# Antibody mutations against a tetratricopeptide repeat protein

The target is a tetratricopeptide repeat protein from Rotaria sordida, possibly a single domain of it: MMYFNLARLYYRQENWTTALQIFQKSLNMVFEQDQQHPQLAEICNCLGLTYAHRKDCLKAEHYHRLDVEGAEKILPYDHPDLQRYQYQLEITLLQLNRIGIQHS

The starting antibody Fv, with each chain numbered sequentially, is: VH: EVQLQQSGPELVKPGASVKISCKASGYTFTSHNMNWVKQSHGKSLEWIGDIDPEDGETSYNQKFKARATLTVDKSSSTAYMELRSLTSEDSAVYYCVKSYQIFEDITILHVWGTGTTVTVSS VL: DIVMTQSPASLAVSLGQRATISCRASKSPKGSKPLYIHWYQQKPGQPPKLLIYLTLMLKSGVPVRFSGSGSGTDFTLNIHPVEEEDVATYYCQHSDESLVTFGSGTKLEIK

Predicted starting complex, target first:
Amino acid sequence: MMYFNLARLYYRQENWTTALQIFQKSLNMVFEQDQQHPQLAEICNCLGLTYAHRKDCLKAEHYHRLDVEGAEKILPYDHPDLQRYQYQLEITLLQLNRIGIQHS
Amino acid sequence: EVQLQQSGPELVKPGASVKISCKASGYTFTSHNMNWVKQSHGKSLEWIGDIDPEDGETSYNQKFKARATLTVDKSSSTAYMELRSLTSEDSAVYYCVKSYQIFEDITILHVWGTGTTVTVSS
Amino acid sequence: DIVMTQSPASLAVSLGQRATISCRASKSPKGSKPLYIHWYQQKPGQPPKLLIYLTLMLKSGVPVRFSGSGSGTDFTLNIHPVEEEDVATYYCQHSDESLVTFGSGTKLEIK
């Protein structure tokens, strides 16, 4: 909880490196306590967005896929948060396709 | 701290059975599946199966399904693996392993037990 | 079943250099489901311990000189800089439906 809010402050300041480190710590702490915690999806979303800012589209895809897969277990198919997570994954996949990185 | 303390080494004859124990501490025993893994010759790792300690539901690797039985005792936070009809190929180190289960089919082997050496000799 | 091919079988690296260990899946999953690879370290005489899970995620307390990468069917564990305490055998692992599968292991030595 505390690390997530701190990471978001660094994210808003565009300090991507520090934001990633703290988002990662937040994800590990929450996941190790509860592998189905509802906050995991939003932490993964933030990691995906932050890696996208660093032009690391493969890591962005990784966290956006974890985000969508986790949220689908908890949220209804038409939930606004799930739709937002799915949209972010779609954008990332389009970016990867544009630069010639293919997925099977 | 999560700890998995296993029973001591076993020396057994071919055709016998062995039952290995794994006492868990440092977490809620019923909240995570317990897995068993065989390590042959200090190298090859093979998954034997897992058990959900809450309801006793098991899954087995087909290779071991006919000879292995996984059980738990919730009151003592202890998991057991029985392996029957032993041959020399069963000589190995056996680990219990606490896992995370996510997305229904992803298993992450979080904490490994101390290991139990089984020697099958003629 | 997806077979995990791990290479090299053994690796000797000077202190302070980079060690790179590969794990390749025999096929991709169908549909949109990615492969997730987990990495374990086993020091001589000890049980394995979890280093990296879900391909990229560093286990709490594992040094940042360990990193995981990969997507599709090709996955990598990197150790940089290599230290004396890293002498161990490293295993990749994946799970699919009800089967947990390991790579064959890579033994890291200091040259």
């Amino acid at each position: 909880m505390m690390y997530f809010n701190l990471a978001r402050l660094y994210y808003r300041q565009e300090n991507w490196t520090t934001a990633l480190q703290i988002f990662q710590k937040s994800l590990n702490m929450v996941f190790e306590q509860d592998q189905q915690h509802p906050q995991l999806a939003e932490i993964c979303n933030c990691l995906g967005l932050t890696y996208a800012h660093r032009k690391d589209c493969l890591k962005a895809e990784h966290y956006h896929r974890l985000d969508v897969e986790g949220a689908e277990k908890i949220l209804p198919y038409d939930h606004p948060d799930l739709q937002r997570y799915q949209y972010q994954l779609e954008i990332t996949l389009l970016q990867l396709n544009r630069i010639g990185i293919q997925h099977s | 701290e999560v700890q998995l303390q296993q029973s001591g080494p076993e020396l057994v004859k071919p055709g016998a059975s062995v039952k290995i124990s794994c006492k868990a501490s440092g977490y809620t025993f019923t909240s995570h599946n317990m897995n068993w893994v065989k390590q042959s010759h200090g190298k090859s790792l093979e998954w034997i199966g897992d058990i959900d300690p809450e309801d006793g539901e098991t899954s087995y690797n087909q290779k071991f399904k006919a000879r292995a039985t996984l059980t738990v005792d919730k009151s003592s936070s202890t998991a057991y693996m029985e392996l029957r009809s032993l041959t020399s190929e069963d000589s190995a180190v056996y680990y219990c392993v606490k896992s995370y289960q996510i997305f229904e089919d992803i298993t992450i082997l979080h904490v490994w037990g101390t290991g139990t050496t089984v020697t099958v000799s003629s | 079943d997806i077979v995990m091919t791990q290479s090299p079988a053994s690796l000797a690296v000077s202190l302070g250099q980079r060690a790179t260990i590969s794990c390749r899946a025999s096929k991709s999953p169908k549909g949109s489901k990615p492969l997730y690879i987990h990495w374990y370290q086993q020091k001589p005489g000890q049980p394995p311990k979890l280093l990296i899970y879900l391909t990229l995620m560093l286990k709490s307390g594992v040094p940042v000189r360990f990193s995981g990468s990969g997507s599709g069917t090709d996955f990598t564990l990197n150790i940089h800089p290599v230290e004396e305490e890293d002498v161990a055998t490293y295993y990749c692992q994946h799970s699919d439906e009800s089967l947990v599968t390991f790579g064959s292991g890579t033994k890291l030595e200091i040259k």

None of these antibodies has been made or assayed; all structures and binding effects are computed.

## Trial 1

Light P34R, in CDR-L1, is predicted to leave binding about the same. The proline rests against target R65. Arginine keeps that contact and adds a salt bridge to target E61, but repulsion from R65 may cancel the gain. The mutation is not kept.

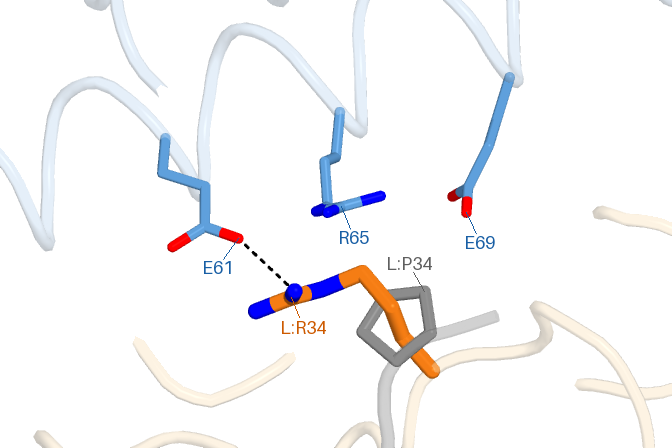
Light P34R with target E61, R65 and E69 (old side chain gray, new one orange, target residues blue). In every panel, a dashed line is a polar contact in that particular model; some don't hold up in repeat predictions, and the text doesn't count them.

## Trial 2

Heavy I108S, in CDR-H3, is predicted to be severely damaging. The isoleucine only grazes target F31, yet with serine the complex cannot be modelled reliably. So small a contact hardly explains this; perhaps the hydrophobic side chain also supports its own loop. Isoleucine stays.

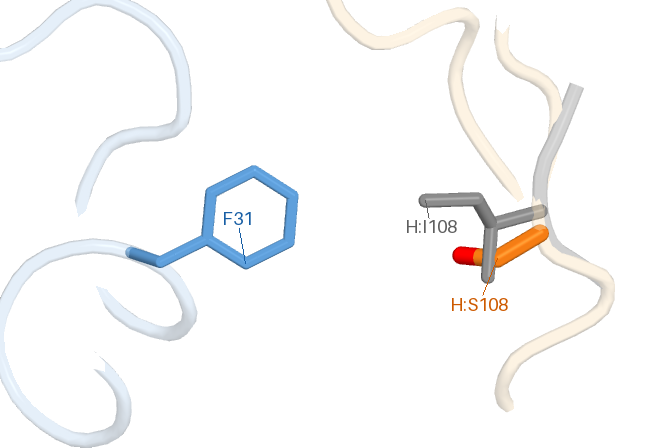
Heavy I108S, overlaid on the earlier pose, with target F31.

## Trial 3

Light K33R/K59R is predicted to be tolerated, without benefit. In CDR-L1, light K33 has no steady partner, whereas arginine forms a salt bridge with target E69. In CDR-L2, either side chain at light 59 just brushes target E32. A new salt bridge need not improve a design, and the pair is dropped.

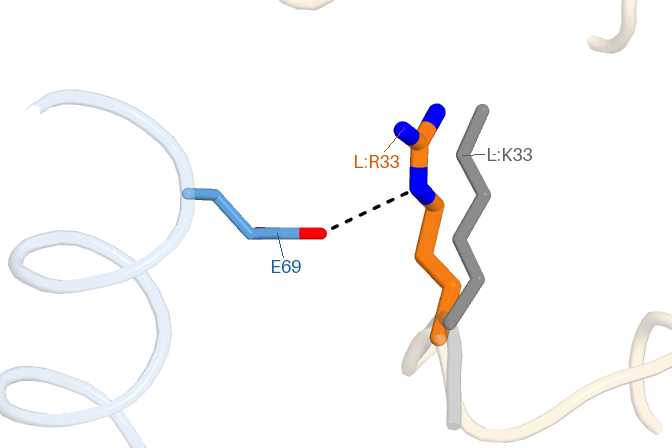
Light K33R with target E69.

## Trial 4

Heavy Y100Q, in CDR-H3, is predicted to strengthen binding. The tyrosine lies against target F31 and Q35. Glutamine still touches F31 and also hydrogen-bonds to its backbone, which may suit this spot where a helix gives way to a loop.

The pose shifts too. Heavy H32 meets target D34, heavy F103 trades target E69 for L40, and the salt bridge to target K73 passes from heavy E104 to D105. Light S60 loses its hydrogen bond to target E32. The benefit may come from this whole rearrangement, and the variant becomes the best design so far.

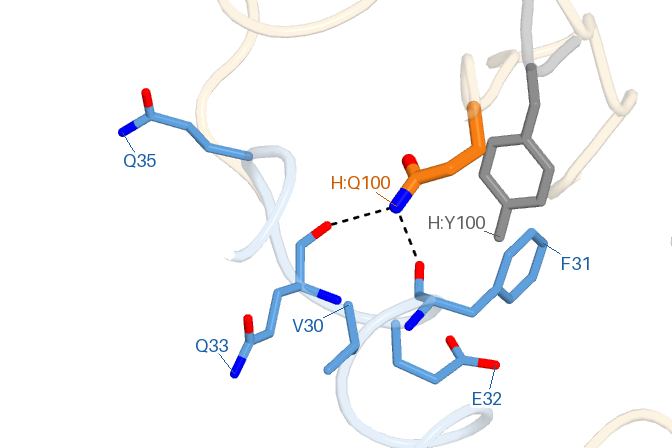
Heavy Y100Q with target V30, F31, E32, Q33 and Q35.

## Trial 5

Heavy I108T with light L54D is predicted to destabilize the complex greatly. Heavy I108 now sits against target F31, while light L54, in CDR-L2, covers target L66 and makes a backbone hydrogen bond to H62. The variant has no dependable pose. Both mutations bring polar groups to hydrophobic surfaces, so either could be responsible. Neither is kept.

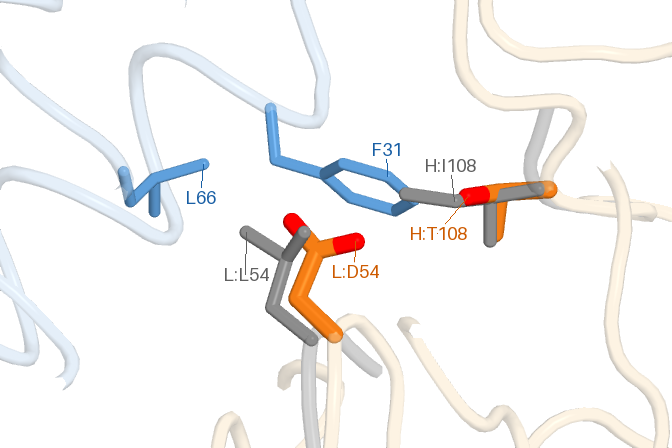
Heavy I108T and light L54D, overlaid on the earlier pose, with target F31 and L66.

## Trial 6

Heavy F103G, in CDR-H3, is predicted to be very harmful. The ring nestles among target L40, A41, C44, L66 and G70, while glycine merely skims E69, G70 and K73. The salt bridge from heavy D105 to target K73 disappears, as does the hydrogen bond from light Y36 to target E69. The phenylalanine, which stays, probably anchors the surrounding interface.

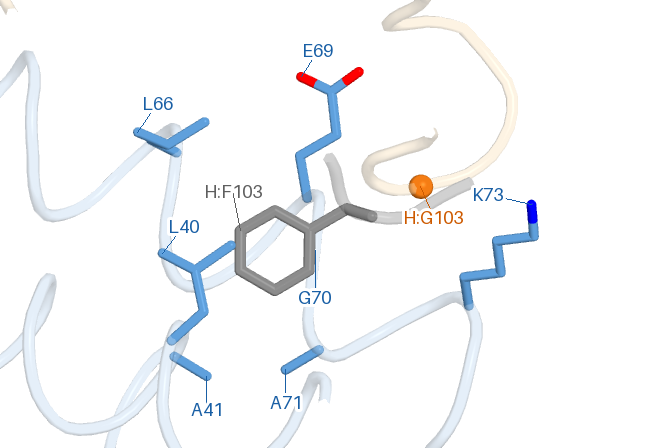
Heavy F103G with target L40, A41, L66, E69, G70, A71 and K73.

## Trial 7

Heavy F103A with light L56N is predicted to weaken binding sharply. Alanine is too small to replace the ring, and asparagine removes a CDR-L2 leucine lying against target K59, H62 and Y63. No reliable pose emerges. The two effects cannot be separated, and the pair is discarded.

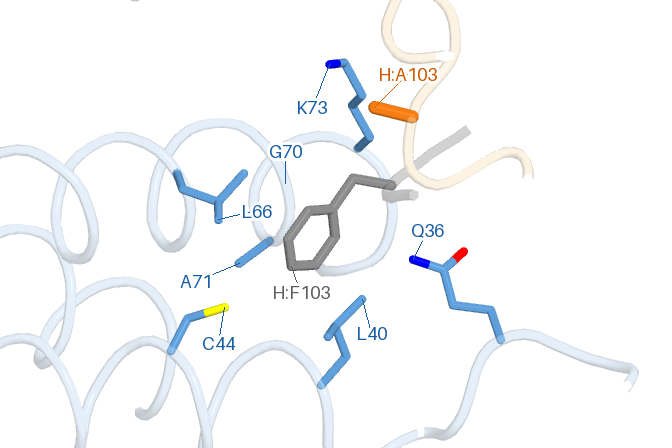
Heavy F103A, overlaid on the earlier pose, with target Q36, L40, C44, L66, G70, A71 and K73.

## Trial 8

For light Y53M, a framework mutation, the predicted damage is large. Tyrosine contacts target F31 and hydrogen-bonds to N28; methionine manages only the first. Light M57 also loses touch with target Q24 and Y63. The rigid ring and its hydroxyl may help seat the adjoining CDR-L2, and tyrosine is retained.

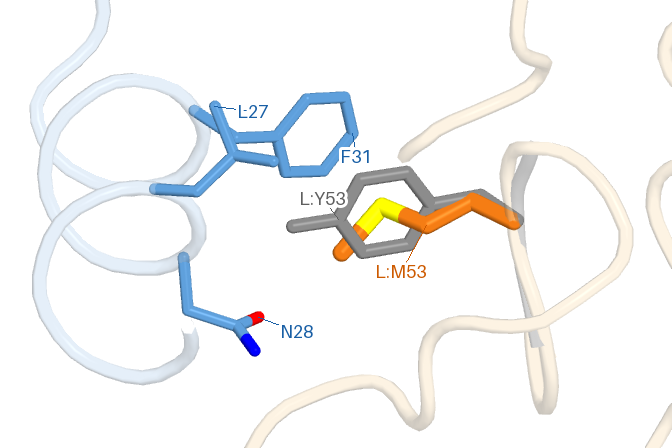
Light Y53M with target L27, N28 and F31.

## Trial 9

Heavy E104W, in CDR-H3, is predicted to be harmless but no improvement. The glutamate has only glancing contact with target K73 and I74. Tryptophan leans on K73, and light Y36 gains contact with target E69. Tolerance of so different a side chain suggests a peripheral position. The mutation is not adopted.

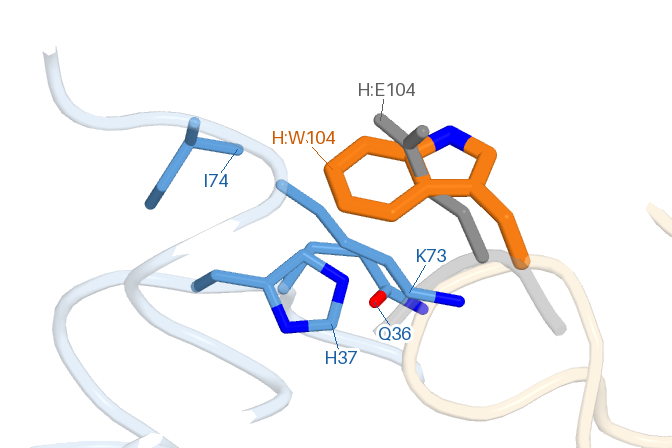
Heavy E104W with target Q36, H37, K73 and I74.

## Trial 10

Heavy S31T/F103L is predicted to be highly damaging. Heavy S31, in CDR-H1, has no lasting target contact, whereas F103 fills a hydrophobic patch. The variant's placement is uncertain. Leucine may be a poor substitute for the broad, flat ring, although the threonine cannot be ruled out. Both are dropped.

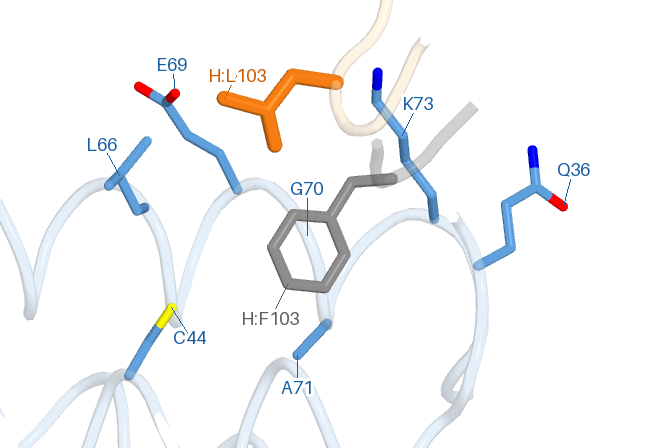
Heavy F103L with target Q36, C44, L66, E69, G70, A71 and K73.

## Trial 11

Heavy Q100H with light L56D is predicted to weaken binding greatly. No trustworthy pose results. Histidine may not reproduce the glutamine's hydrogen bond to the target F31 backbone, and aspartate puts a charge where leucine meets target K59, H62 and Y63. Either could account for the loss, and neither is carried forward.

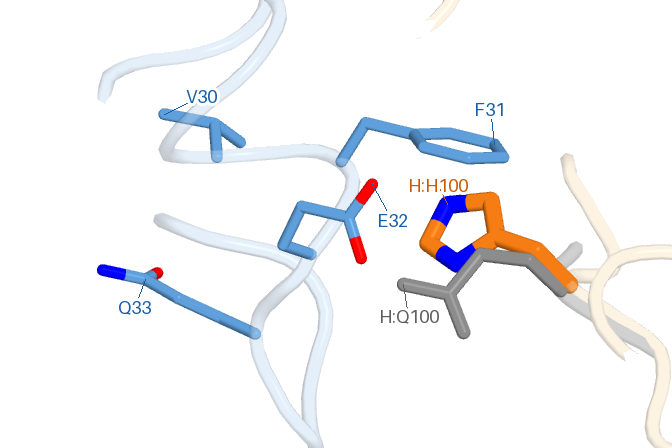
Heavy Q100H, overlaid on the earlier pose, with target V30, F31, E32 and Q33.

## Trial 12

Light T55L, in CDR-L2, is predicted to be harmful. Threonine scarcely reaches target H62. Leucine presses against it, but light S60 loses contact with target N28, suggesting that the extra bulk nudges the loop out of place. Threonine stays.

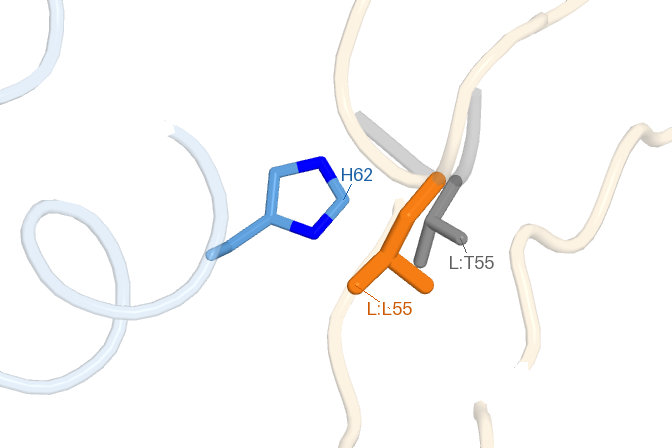
Light T55L with target H62.

## Trial 13

Light L58V, also in CDR-L2, is predicted to be advantageous. Both residues hydrogen-bond to target N28 through their backbone, so the contacts do not explain the gain. The smaller, β-branched valine might favor the loop's bound shape. This is now the best design so far.

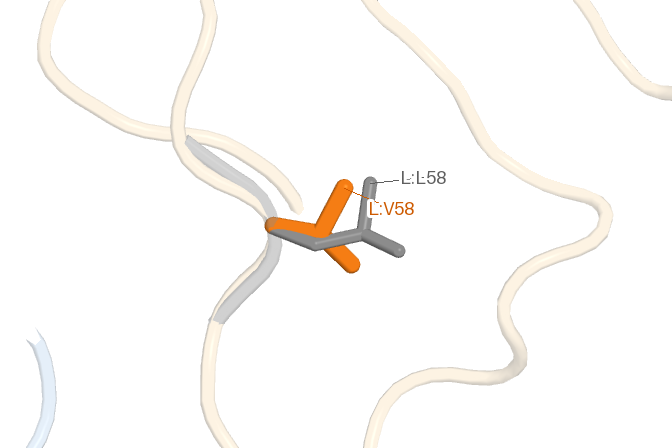
Light L58V, with no target residue close enough to be drawn.

## Trial 14

Light L56A is predicted to destabilize the complex severely. A methyl group cannot span target K59, H62 and Y63 as leucine does, and the model finds no convincing pose. Unlike the earlier paired mutations, this one isolates light L56 and suggests that its nonpolar bulk matters. Leucine is retained.

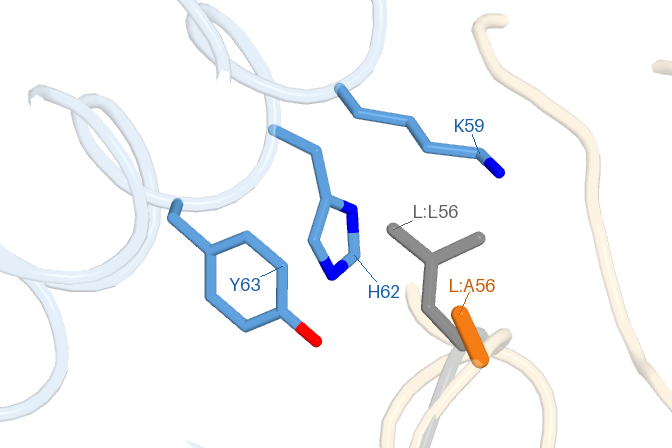
Light L56A, overlaid on the earlier pose, with target K59, H62 and Y63.

## Trial 15

Light P34R/K59R is predicted to be helpful. Light R34 again forms a salt bridge with target E61 while lying against the like-charged R65. Light R59 preserves the salt bridge that lysine by now makes with target E32. Heavy H110 gains contact with target E32, and light K33 no longer sits near target K73, possibly easing repulsion.

Both mutations appeared in neutral trials on the starting design, so the benefit may depend on their pairing or on the intervening changes. Neither can be credited alone. The variant becomes the best design so far.

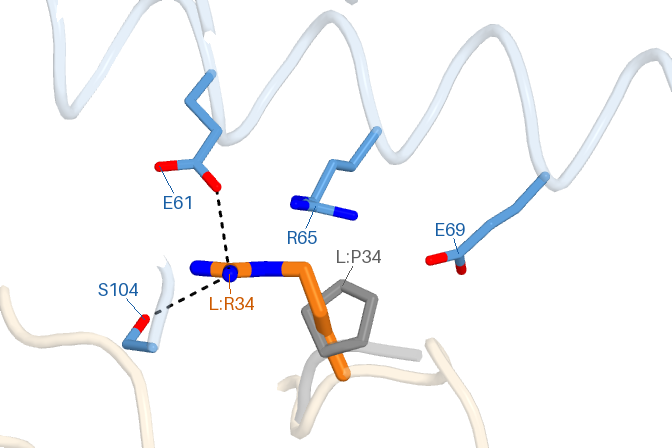
Light P34R with target E61, R65, E69 and S104.

## Trial 16

Light T55Y is predicted to weaken binding substantially. Tyrosine contacts target H62 more fully than threonine, but light L54 loses its backbone hydrogen bond to that histidine, and heavy I102 parts from target L40. As with leucine, a larger side chain seems to disturb more useful contacts. The mutation is not kept.

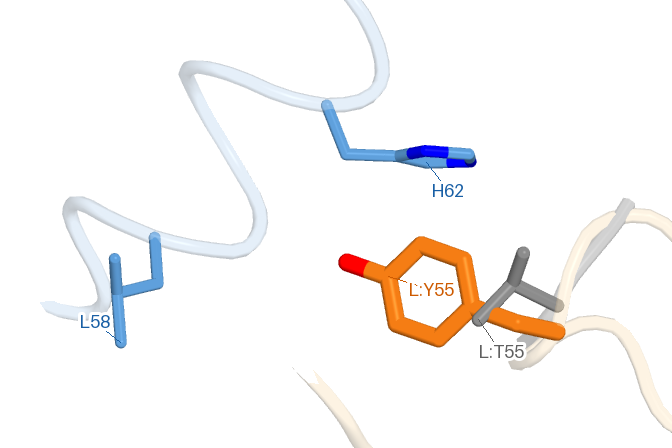
Light T55Y with target L58 and H62.

## The final design

The best design overall carries heavy Y100Q and light P34R/L58V/K59R. It is predicted to bind far better than the start, with a confidently modelled interface.

Final sequence: VH: EVQLQQSGPELVKPGASVKISCKASGYTFTSHNMNWVKQSHGKSLEWIGDIDPEDGETSYNQKFKARATLTVDKSSSTAYMELRSLTSEDSAVYYCVKSQQIFEDITILHVWGTGTTVTVSS VL: DIVMTQSPASLAVSLGQRATISCRASKSPKGSKRLYIHWYQQKPGQPPKLLIYLTLMVRSGVPVRFSGSGSGTDFTLNIHPVEEEDVATYYCQHSDESLVTFGSGTKLEIK

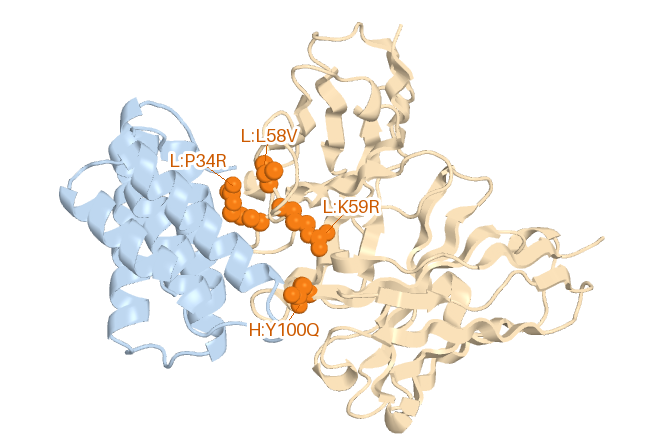
The whole final complex, with the target pale blue, the antibody pale orange and the side chains that differ from the start as orange spheres.

## What the target wants

The predictions favor hydrophobic anchors on the target's helices: phenylalanine at heavy 103 against L40, A41, L66 and G70, leucine at light 56 against K59, H62 and Y63, and isoleucine at heavy 108 beside F31. Target F31 is also served by residues that add a hydrogen bond: glutamine at heavy 100, to its backbone, and tyrosine at light 53, to neighboring target N28.

In CDR-L2, the models favor threonine at light 55 and valine at light 58, with the backbone of light 54 and 58 bonded to target H62 and N28. Light R34, light R59 and heavy D105 complement target E61, E32 and K73, although an added salt bridge does not ensure a predicted gain.

The predictions argue against shrinking the anchors or making them polar, giving up the tyrosine at light 53, and adding bulk at light 55.